Swapping residues in a nanobody against a Methanosarcinales toxin-antitoxin repressor

The target is the cytotoxic translational repressor of a toxin-antitoxin stability system from Methanosarcinales.

Target sequence: MSYDVLIERNAIREIKKFPKHDIQRIKETLKKLPDFPTGLDVKKLAGTRNIYRVRAGDYRILVELEINTLKVFSVIHRKQAYK

Starting nanobody binder, numbered sequentially along its chain: QVQLVESGGGSVQAGGSLRLSCAASGSISSLRVMGWFRQAPGKEREGVAALWIEVSVTYYADSVKGRFTVSLDNAKNTVYLQMNSLKPEDTALYYCAATDTDDGFGLDAGDYFYWGQGTQVTVSA

Computed backbone of the complex, before any changes:
Amino acid sequence: MSYDVLIERNAIREIKKFPKHDIQRIKETLKKLPDFPTGLDVKKLAGTRNIYRVRAGDYRILVELEINTLKVFSVIHRKQAYK
Amino acid sequence: QVQLVESGGGSVQAGGSLRLSCAASGSISSLRVMGWFRQAPGKEREGVAALWIEVSVTYYADSVKGRFTVSLDNAKNTVYLQMNSLKPEDTALYYCAATDTDDGFGLDAGDYFYWGQGTQVTVSA
Repeated sequence: MSYDVLIERNAIREIKKFPKHDIQRIKETLKKLPDFPTGLDVKKLAGTRNIYRVRAGDYRILVELEINTLKVFSVIHRKQAYK
Repeated sequence: QVQLVESGGGSVQAGGSLRLSCAASGSISSLRVMGWFRQAPGKEREGVAALWIEVSVTYYADSVKGRFTVSLDNAKNTVYLQMNSLKPEDTALYYCAATDTDDGFGLDAGDYFYWGQGTQVTVSA
């Protein structure tokens, strides 16, 4: 089964602030999201029903899993994720 | 040089559906983002939906989320806007747009370099 991948306004704003080479690494992971969770480093966030973290190098892509859709709502650096 | 040609506009009653098409031609291998914008009489042009081509990721204005879907047919070099549950507020001239840089993804019209002539969508109450 393949997911439609959509991105939220906040995640777009976050991605645009990163260095170009980091954006390229994030894009490589985004390309794989339609086949979620196959080939991805995925962790379900504790205390949620449908929120997952997908690793993209030093970044974490936060997604909400809906029927047939993955919604990317945040992309953050590893250090920010531990705050 | 890229040319964009929209089609599929028309008149429909509220609650109805329409599918817009945007055929791209010319130097299209350089395109990175394609999107849809609209302008109602007396209003500023606003972004509706965008497709980040390489990663197949989509973005929608809040006013159309859940009702509109953007997609791409690579074989035909055509982007579509499927519009469901149409409202009178969706009445506008709809434009297809594209840019050749990844930095332009989103709904900021200033980041798009190529524009079609527009196709009219009219939704009656």

Every structure and binding effect here is a computational prediction, not a measurement.

Round 1. The binder's Asp102, in CDR3, forms a salt bridge with target Lys27. Could you tell me whether p.Asp102Ser improves affinity?

Result: No, predicted affinity drops, and the starting design stays. The variant cannot be placed confidently on the target. The salt bridge may help anchor the loop at this stage.

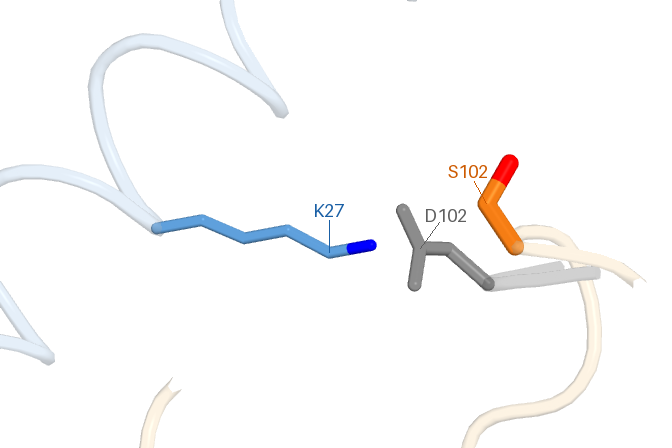
Binder swap p.Asp102Ser near target Lys27, with the old side chain gray, the new one orange and target residues blue. Only one of the repeated predictions is pictured each time, with dashes for its possible hydrogen bonds; the discussion ignores those that don't recur across predictions.

Round 2. In the binder's CDR2, Glu54 pairs with target Lys27 and Lys31, while Val57 rests on target Val5 and Ile7. In which direction, if any, does binding move with p.Glu54Asp plus p.Val57Gly?

Result: Sharply downward, as predicted, so neither is kept. With no reliable pose, contacts cannot apportion the blame.

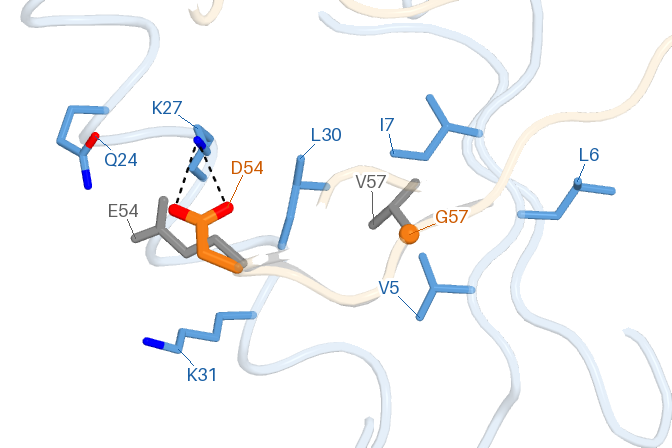
p.Glu54Asp and p.Val57Gly with target Val5, Ile7, Lys27 and Lys31.

Round 3. The binder's Asp111, in CDR3, only grazes target Lys16. Does p.Asp111Arg, together with p.Glu54Asp beside the target's lysines, make a weaker binder?

Result: Yes, a far weaker predicted binder, and it is set aside. Its placement is uncertain, but arginine near Lys16 could be repelled.

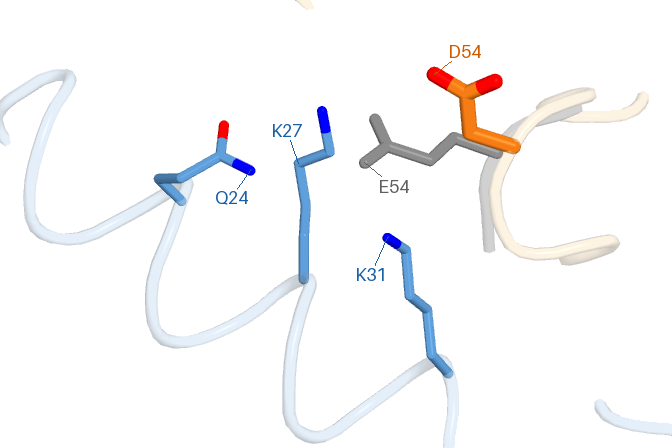
p.Glu54Asp, laid onto the earlier design's pose, with target Gln24, Lys27 and Lys31.

Round 4. Does p.Glu54Asp alone, shortening the acid that pairs with target Lys27 and Lys31, improve binding, or is it a liability?

Result: It improves predicted binding and gives the best design so far. Asp54 keeps the Lys27 bridge and only packs against Lys31, which does not explain the gain. The previous two losses thus seem to require the accompanying swaps.

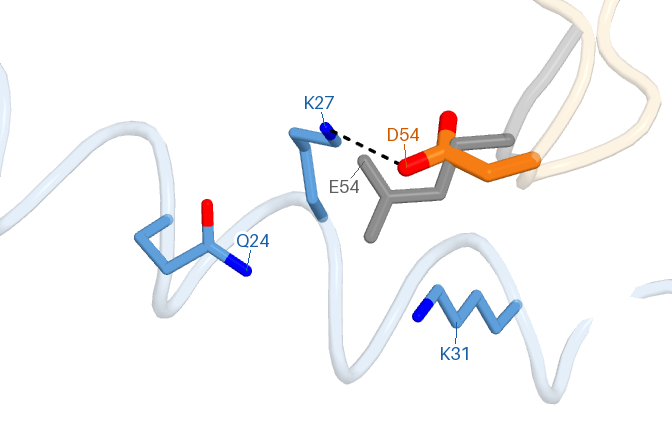
p.Glu54Asp with target Gln24, Lys27 and Lys31.

Round 5. The binder's Leu107, in CDR3, has no lasting target contact. Consider p.Leu107Val. Does it raise, lower or preserve binding?

Result: It raises predicted binding greatly and is carried forward. Val107 packs against target Arg9 and Ile12, and the binder's Asp108 gains a salt bridge to Arg9. The shorter side chain probably lets the loop settle against the target's helix.

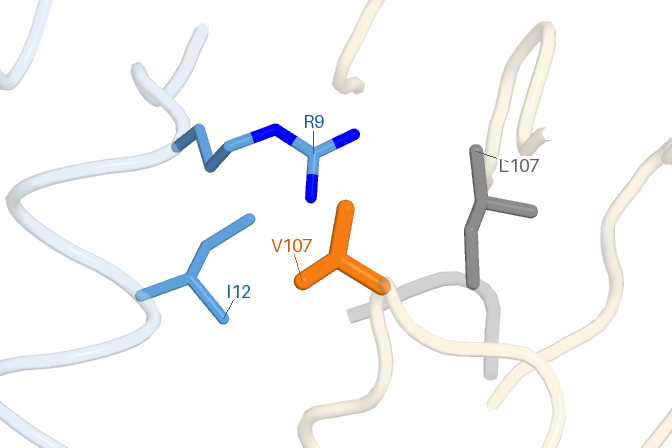
p.Leu107Val with target Arg9 and Ile12.

Round 6. The binder's Val57 lies against target strand residues Val5 and Ile7. Does p.Val57Gly improve affinity?

Result: No, predicted affinity is steady, and valine stays. Glycine hardly reaches either residue, so this packing seems dispensable here. The round 2 loss may have depended on the earlier background.

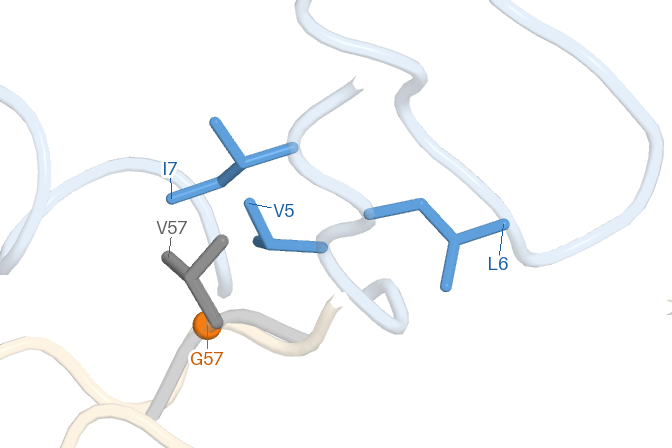
p.Val57Gly with target Val5, Leu6 and Ile7.

Round 7. The binder's Asp108, in CDR3, pairs with target Arg9. Which way, if either, does p.Asp108Glu move binding?

Result: No real change is predicted, and the swap is not adopted. The longer acid bridges to target Arg13 as well as Arg9, but an extra exposed charge pair may be worth little in water.

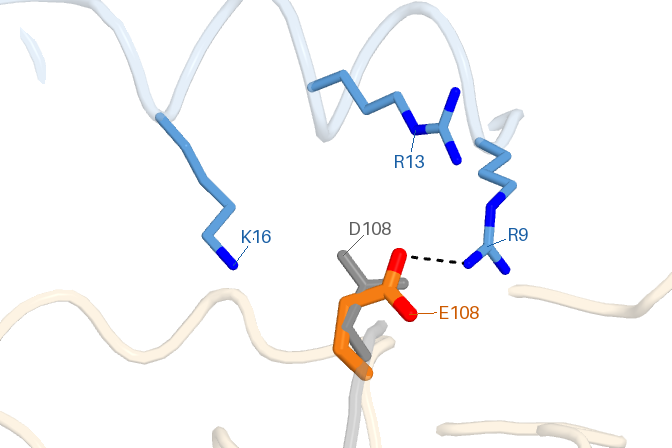
p.Asp108Glu with target Arg9, Arg13 and Lys16.

Round 8. The binder's Val55, in CDR2, packs against target Lys27 and Lys31, and its Asp108 pairs with target Arg9. I wonder whether p.Val55Leu with p.Asp108Glu makes a weaker binder?

Result: Not weaker; predicted stronger, in fact, and both join the best design so far. Each keeps its partners, while the binder's Asp54 loses its bridge and Val107 its packing. Since Glu108 alone was neutral, leucine may help here, alone or in combination, though the contacts do not show how.

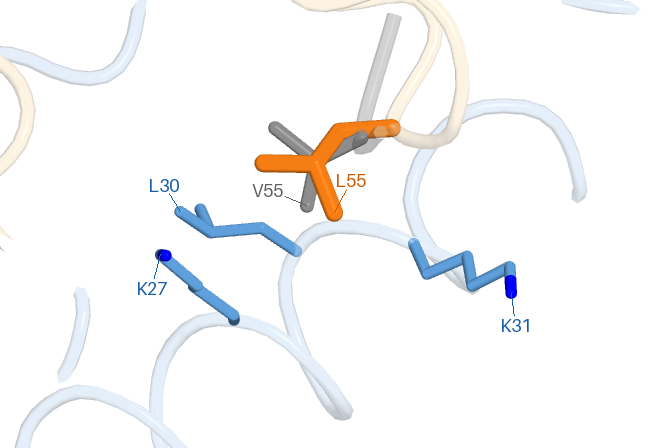
p.Val55Leu with target Lys27, Leu30 and Lys31.

Round 9. The binder's Trp52, in CDR2, now just brushes target Ile7 and Ile12. Is p.Trp52Phe an improvement or a liability?

Result: It is a predicted liability, so tryptophan remains. Phe52 packs on both isoleucines, but binder Thr58 loses a hydrogen bond to target Val5, and binder Asp102 its Lys27 bridge. CDR3 gains other contacts, so the smaller ring may shift the whole fit.

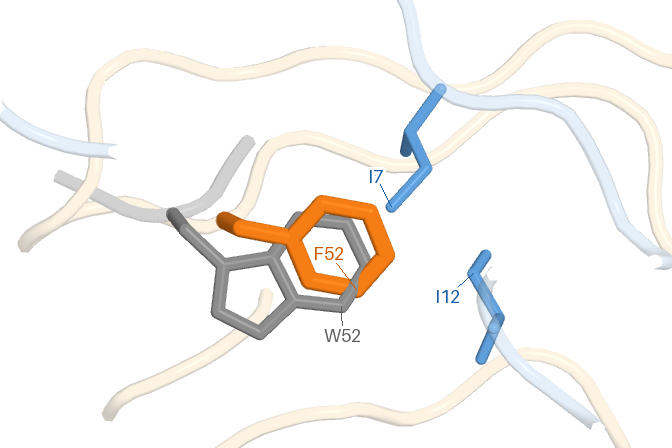
p.Trp52Phe with target Ile7 and Ile12.

Round 10. The binder's Tyr59, in CDR2, hydrogen-bonds to target Arg9 and packs against it and Ile12. Its Phe105, in CDR3, nestles among target Ile12, Ile15, Lys27 and Leu30. Do p.Tyr59Leu and p.Phe105Tyr together raise, lower or preserve binding?

Result: They lower predicted binding greatly and are dropped. Leu59 touches target Ile7 and Ile12 but loses Arg9, while Tyr105 contacts only Ile12 and Lys16. A hydroxyl may suit that greasy pocket poorly, but either swap could be responsible.

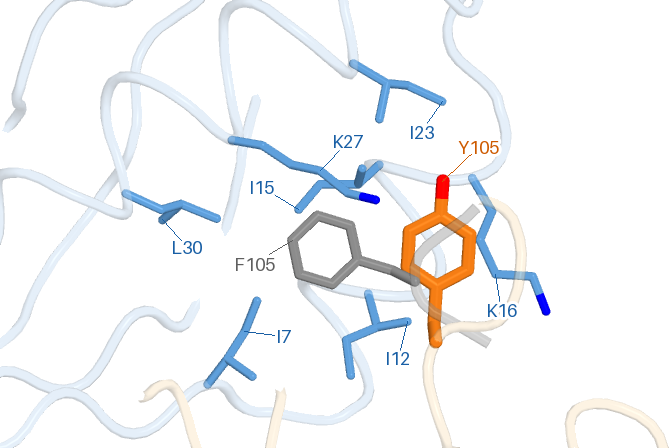
p.Phe105Tyr with target Ile12, Ile15, Lys16, Lys27 and Leu30.

Round 11. The binder's Leu55 leans on target Lys27 and Lys31, and its Asp103, in CDR3, pairs with target Lys20. Would you tell me whether p.Leu55Phe with p.Asp103Tyr improves affinity?

Result: No, predicted affinity falls, and neither is retained. Phe55 adds contact with target Leu30, while Tyr103 merely packs against Lys20. The lost charge pair is a plausible cause, though it is not tested separately.

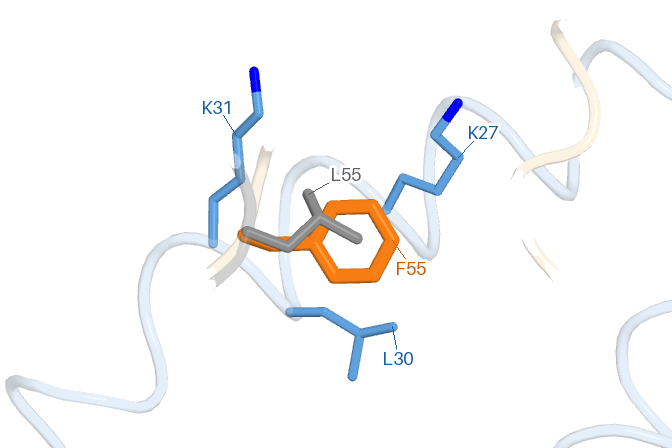
p.Leu55Phe with target Lys27, Leu30 and Lys31.

Round 12. The binder's Tyr59 holds target Arg9 and Ile12, and its Asp103 pairs with target Lys20. For p.Tyr59Lys with p.Asp103Asn, what is the direction of any change in binding?

Result: Steeply downward in the prediction, with no trustworthy pose, so both are discarded. Lysine would put a positive charge beside Arg9, and asparagine cannot form a salt bridge. Either could contribute.

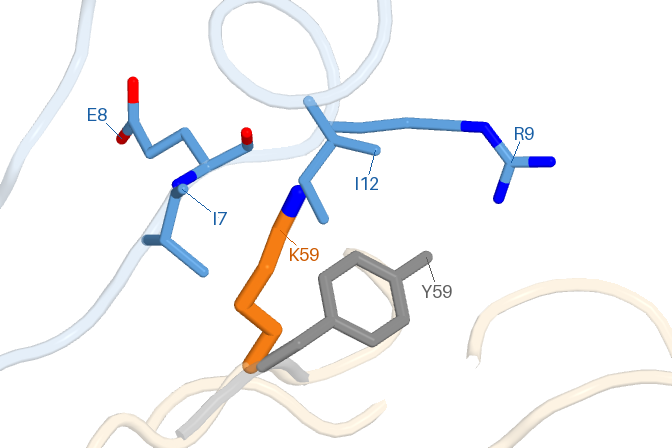
p.Tyr59Lys, laid onto the earlier design's pose, with target Ile7, Glu8, Arg9 and Ile12.

Round 13. Does p.Tyr59Val alone, replacing the binder's ring against target Arg9 and Ile12, make a weaker binder?

Result: Yes, a weaker predicted binder, so tyrosine stays. Like leucine, valine touches target Ile7 and Ile12 but loses Arg9. Tyrosine's ability both to pack and to hydrogen-bond there probably matters.

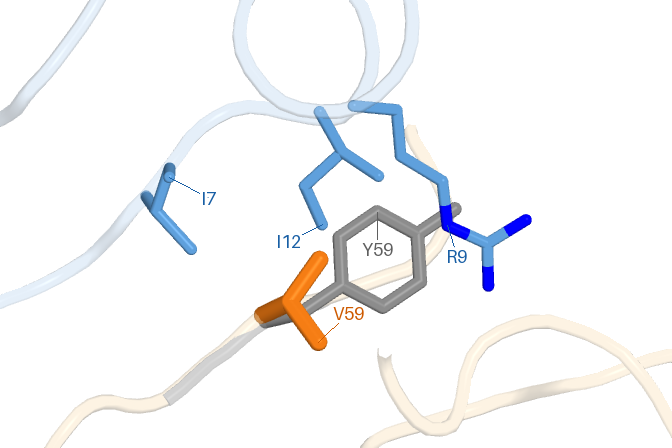
p.Tyr59Val with target Ile7, Arg9 and Ile12.

Round 14. The binder's Asp54 now only skims target Lys31. Does the reversal p.Asp54Glu improve binding, or is it a liability?

Result: Neither; it is predicted to be neutral, and aspartate remains. Glu54 packs against Lys31 and forms a salt bridge with it, to no net benefit. Aspartate's earlier advantage apparently depended on its surroundings.

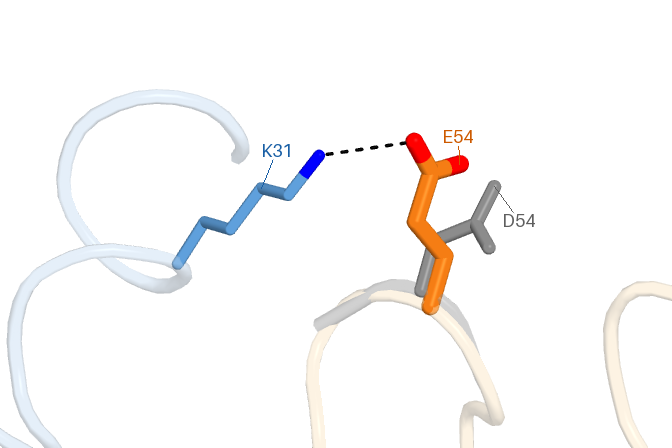
p.Asp54Glu with target Lys31.

Round 15. The binder's Thr99, in CDR3, makes no persistent target contact. Consider p.Thr99Ile. Does it raise, lower or preserve binding?

Result: It raises predicted binding and enters the best design so far. Ile99 also stays clear of the target. However, binder Trp52 now packs on target Ile7 and Ile12, and target Lys27 trades its bridge with binder Asp102 for one with Asp54. Isoleucine may act indirectly by shaping the loops.

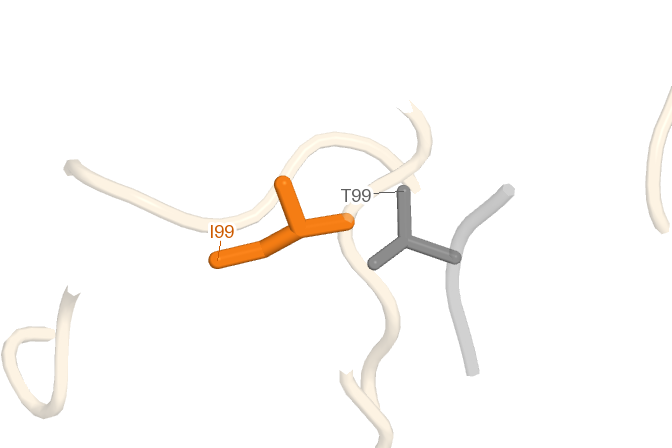
p.Thr99Ile, with no target residue near enough to draw.

Round 16. The binder's Asp102 now makes backbone hydrogen bonds with target Gln24 and Lys27. Does p.Asp102Ile improve affinity?

Result: No, predicted affinity holds steady, and aspartate stays. Ile102 packs on Gln24 and keeps the backbone bond to Lys27. Unlike in round 1, it has no salt bridge to lose, which may explain the tolerance.

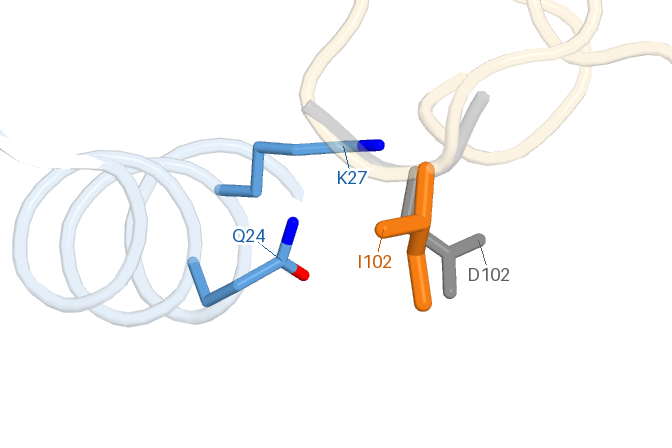
p.Asp102Ile with target Gln24 and Lys27.

Round 17. The binder's Leu55 now sits against target Lys27 and Leu30. In which direction, if any, does p.Leu55Val move binding?

Result: No directional change is predicted, so leucine is kept. Val55 packs on target Lys27 and Lys31 instead. Either side chain seems adequate in this background, which tempers leucine's credit from round 8.

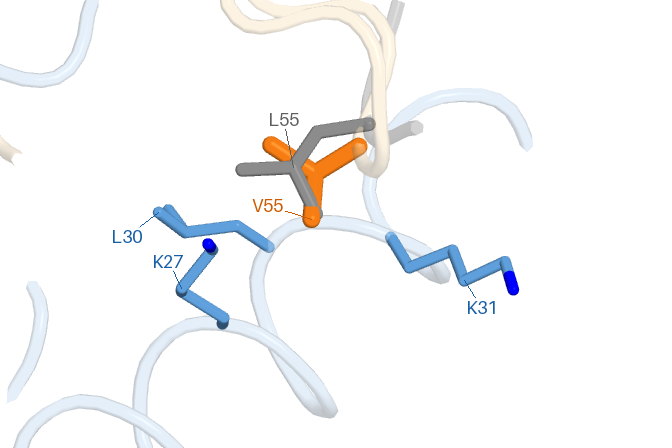
p.Leu55Val with target Lys27, Leu30 and Lys31.

The best design overall comes from round 15 and carries p.Glu54Asp, p.Val55Leu, p.Thr99Ile, p.Leu107Val and p.Asp108Glu. It has a confidently modelled interface and is predicted to bind far better than the start.

Final sequence: QVQLVESGGGSVQAGGSLRLSCAASGSISSLRVMGWFRQAPGKEREGVAALWIDLSVTYYADSVKGRFTVSLDNAKNTVYLQMNSLKPEDTALYYCAAIDTDDGFGVEAGDYFYWGQGTQVTVSA

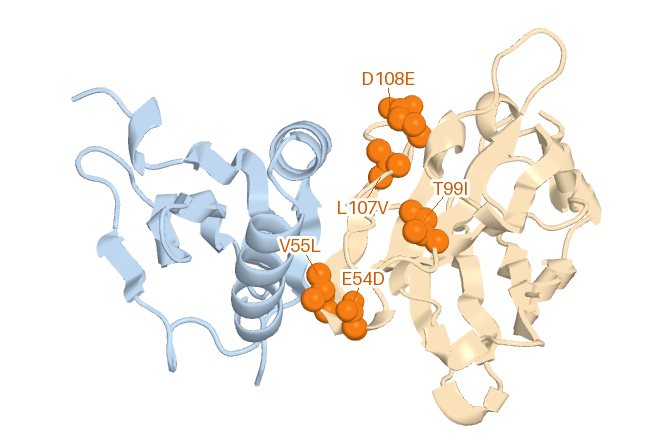
The final complex, with the target pale blue, the binder pale orange and side chains that differ from the start as orange spheres.

The predictions favor a binder with a hydrophobic center ringed by acids. Binder Phe105 sits among target Ile15, Ile23, Lys27 and Leu30, Trp52 covers target Ile7 and Ile12, and Tyr59 packs and hydrogen-bonds against target Arg9. Binder Thr58 pairs backbone to backbone with the target strand at Val5 and Ile7. A compact valine at binder position 107 gives the largest predicted gain, and isoleucine at 99 helps without touching the target.

Around the edge, binder Asp54, Asp103, Glu108 and Asp111 meet target Lys27, Lys20, Arg9 and Lys16, respectively, while binder Lys65 meets target Glu8. In the later designs, either acid serves at binder positions 54 and 108, valine or leucine at 55, and positions 57 and 102 show some tolerance.

The predictions argue against shrinking the binder's Trp52 or Tyr59. Less certainly, because these swaps come only in pairs, they disfavor positive charge at 59 or 111, a hydroxyl on Phe105 and loss of the acid at 103. Extra salt bridges alone bring no predicted gain, and a swap's value can change as its neighbors do.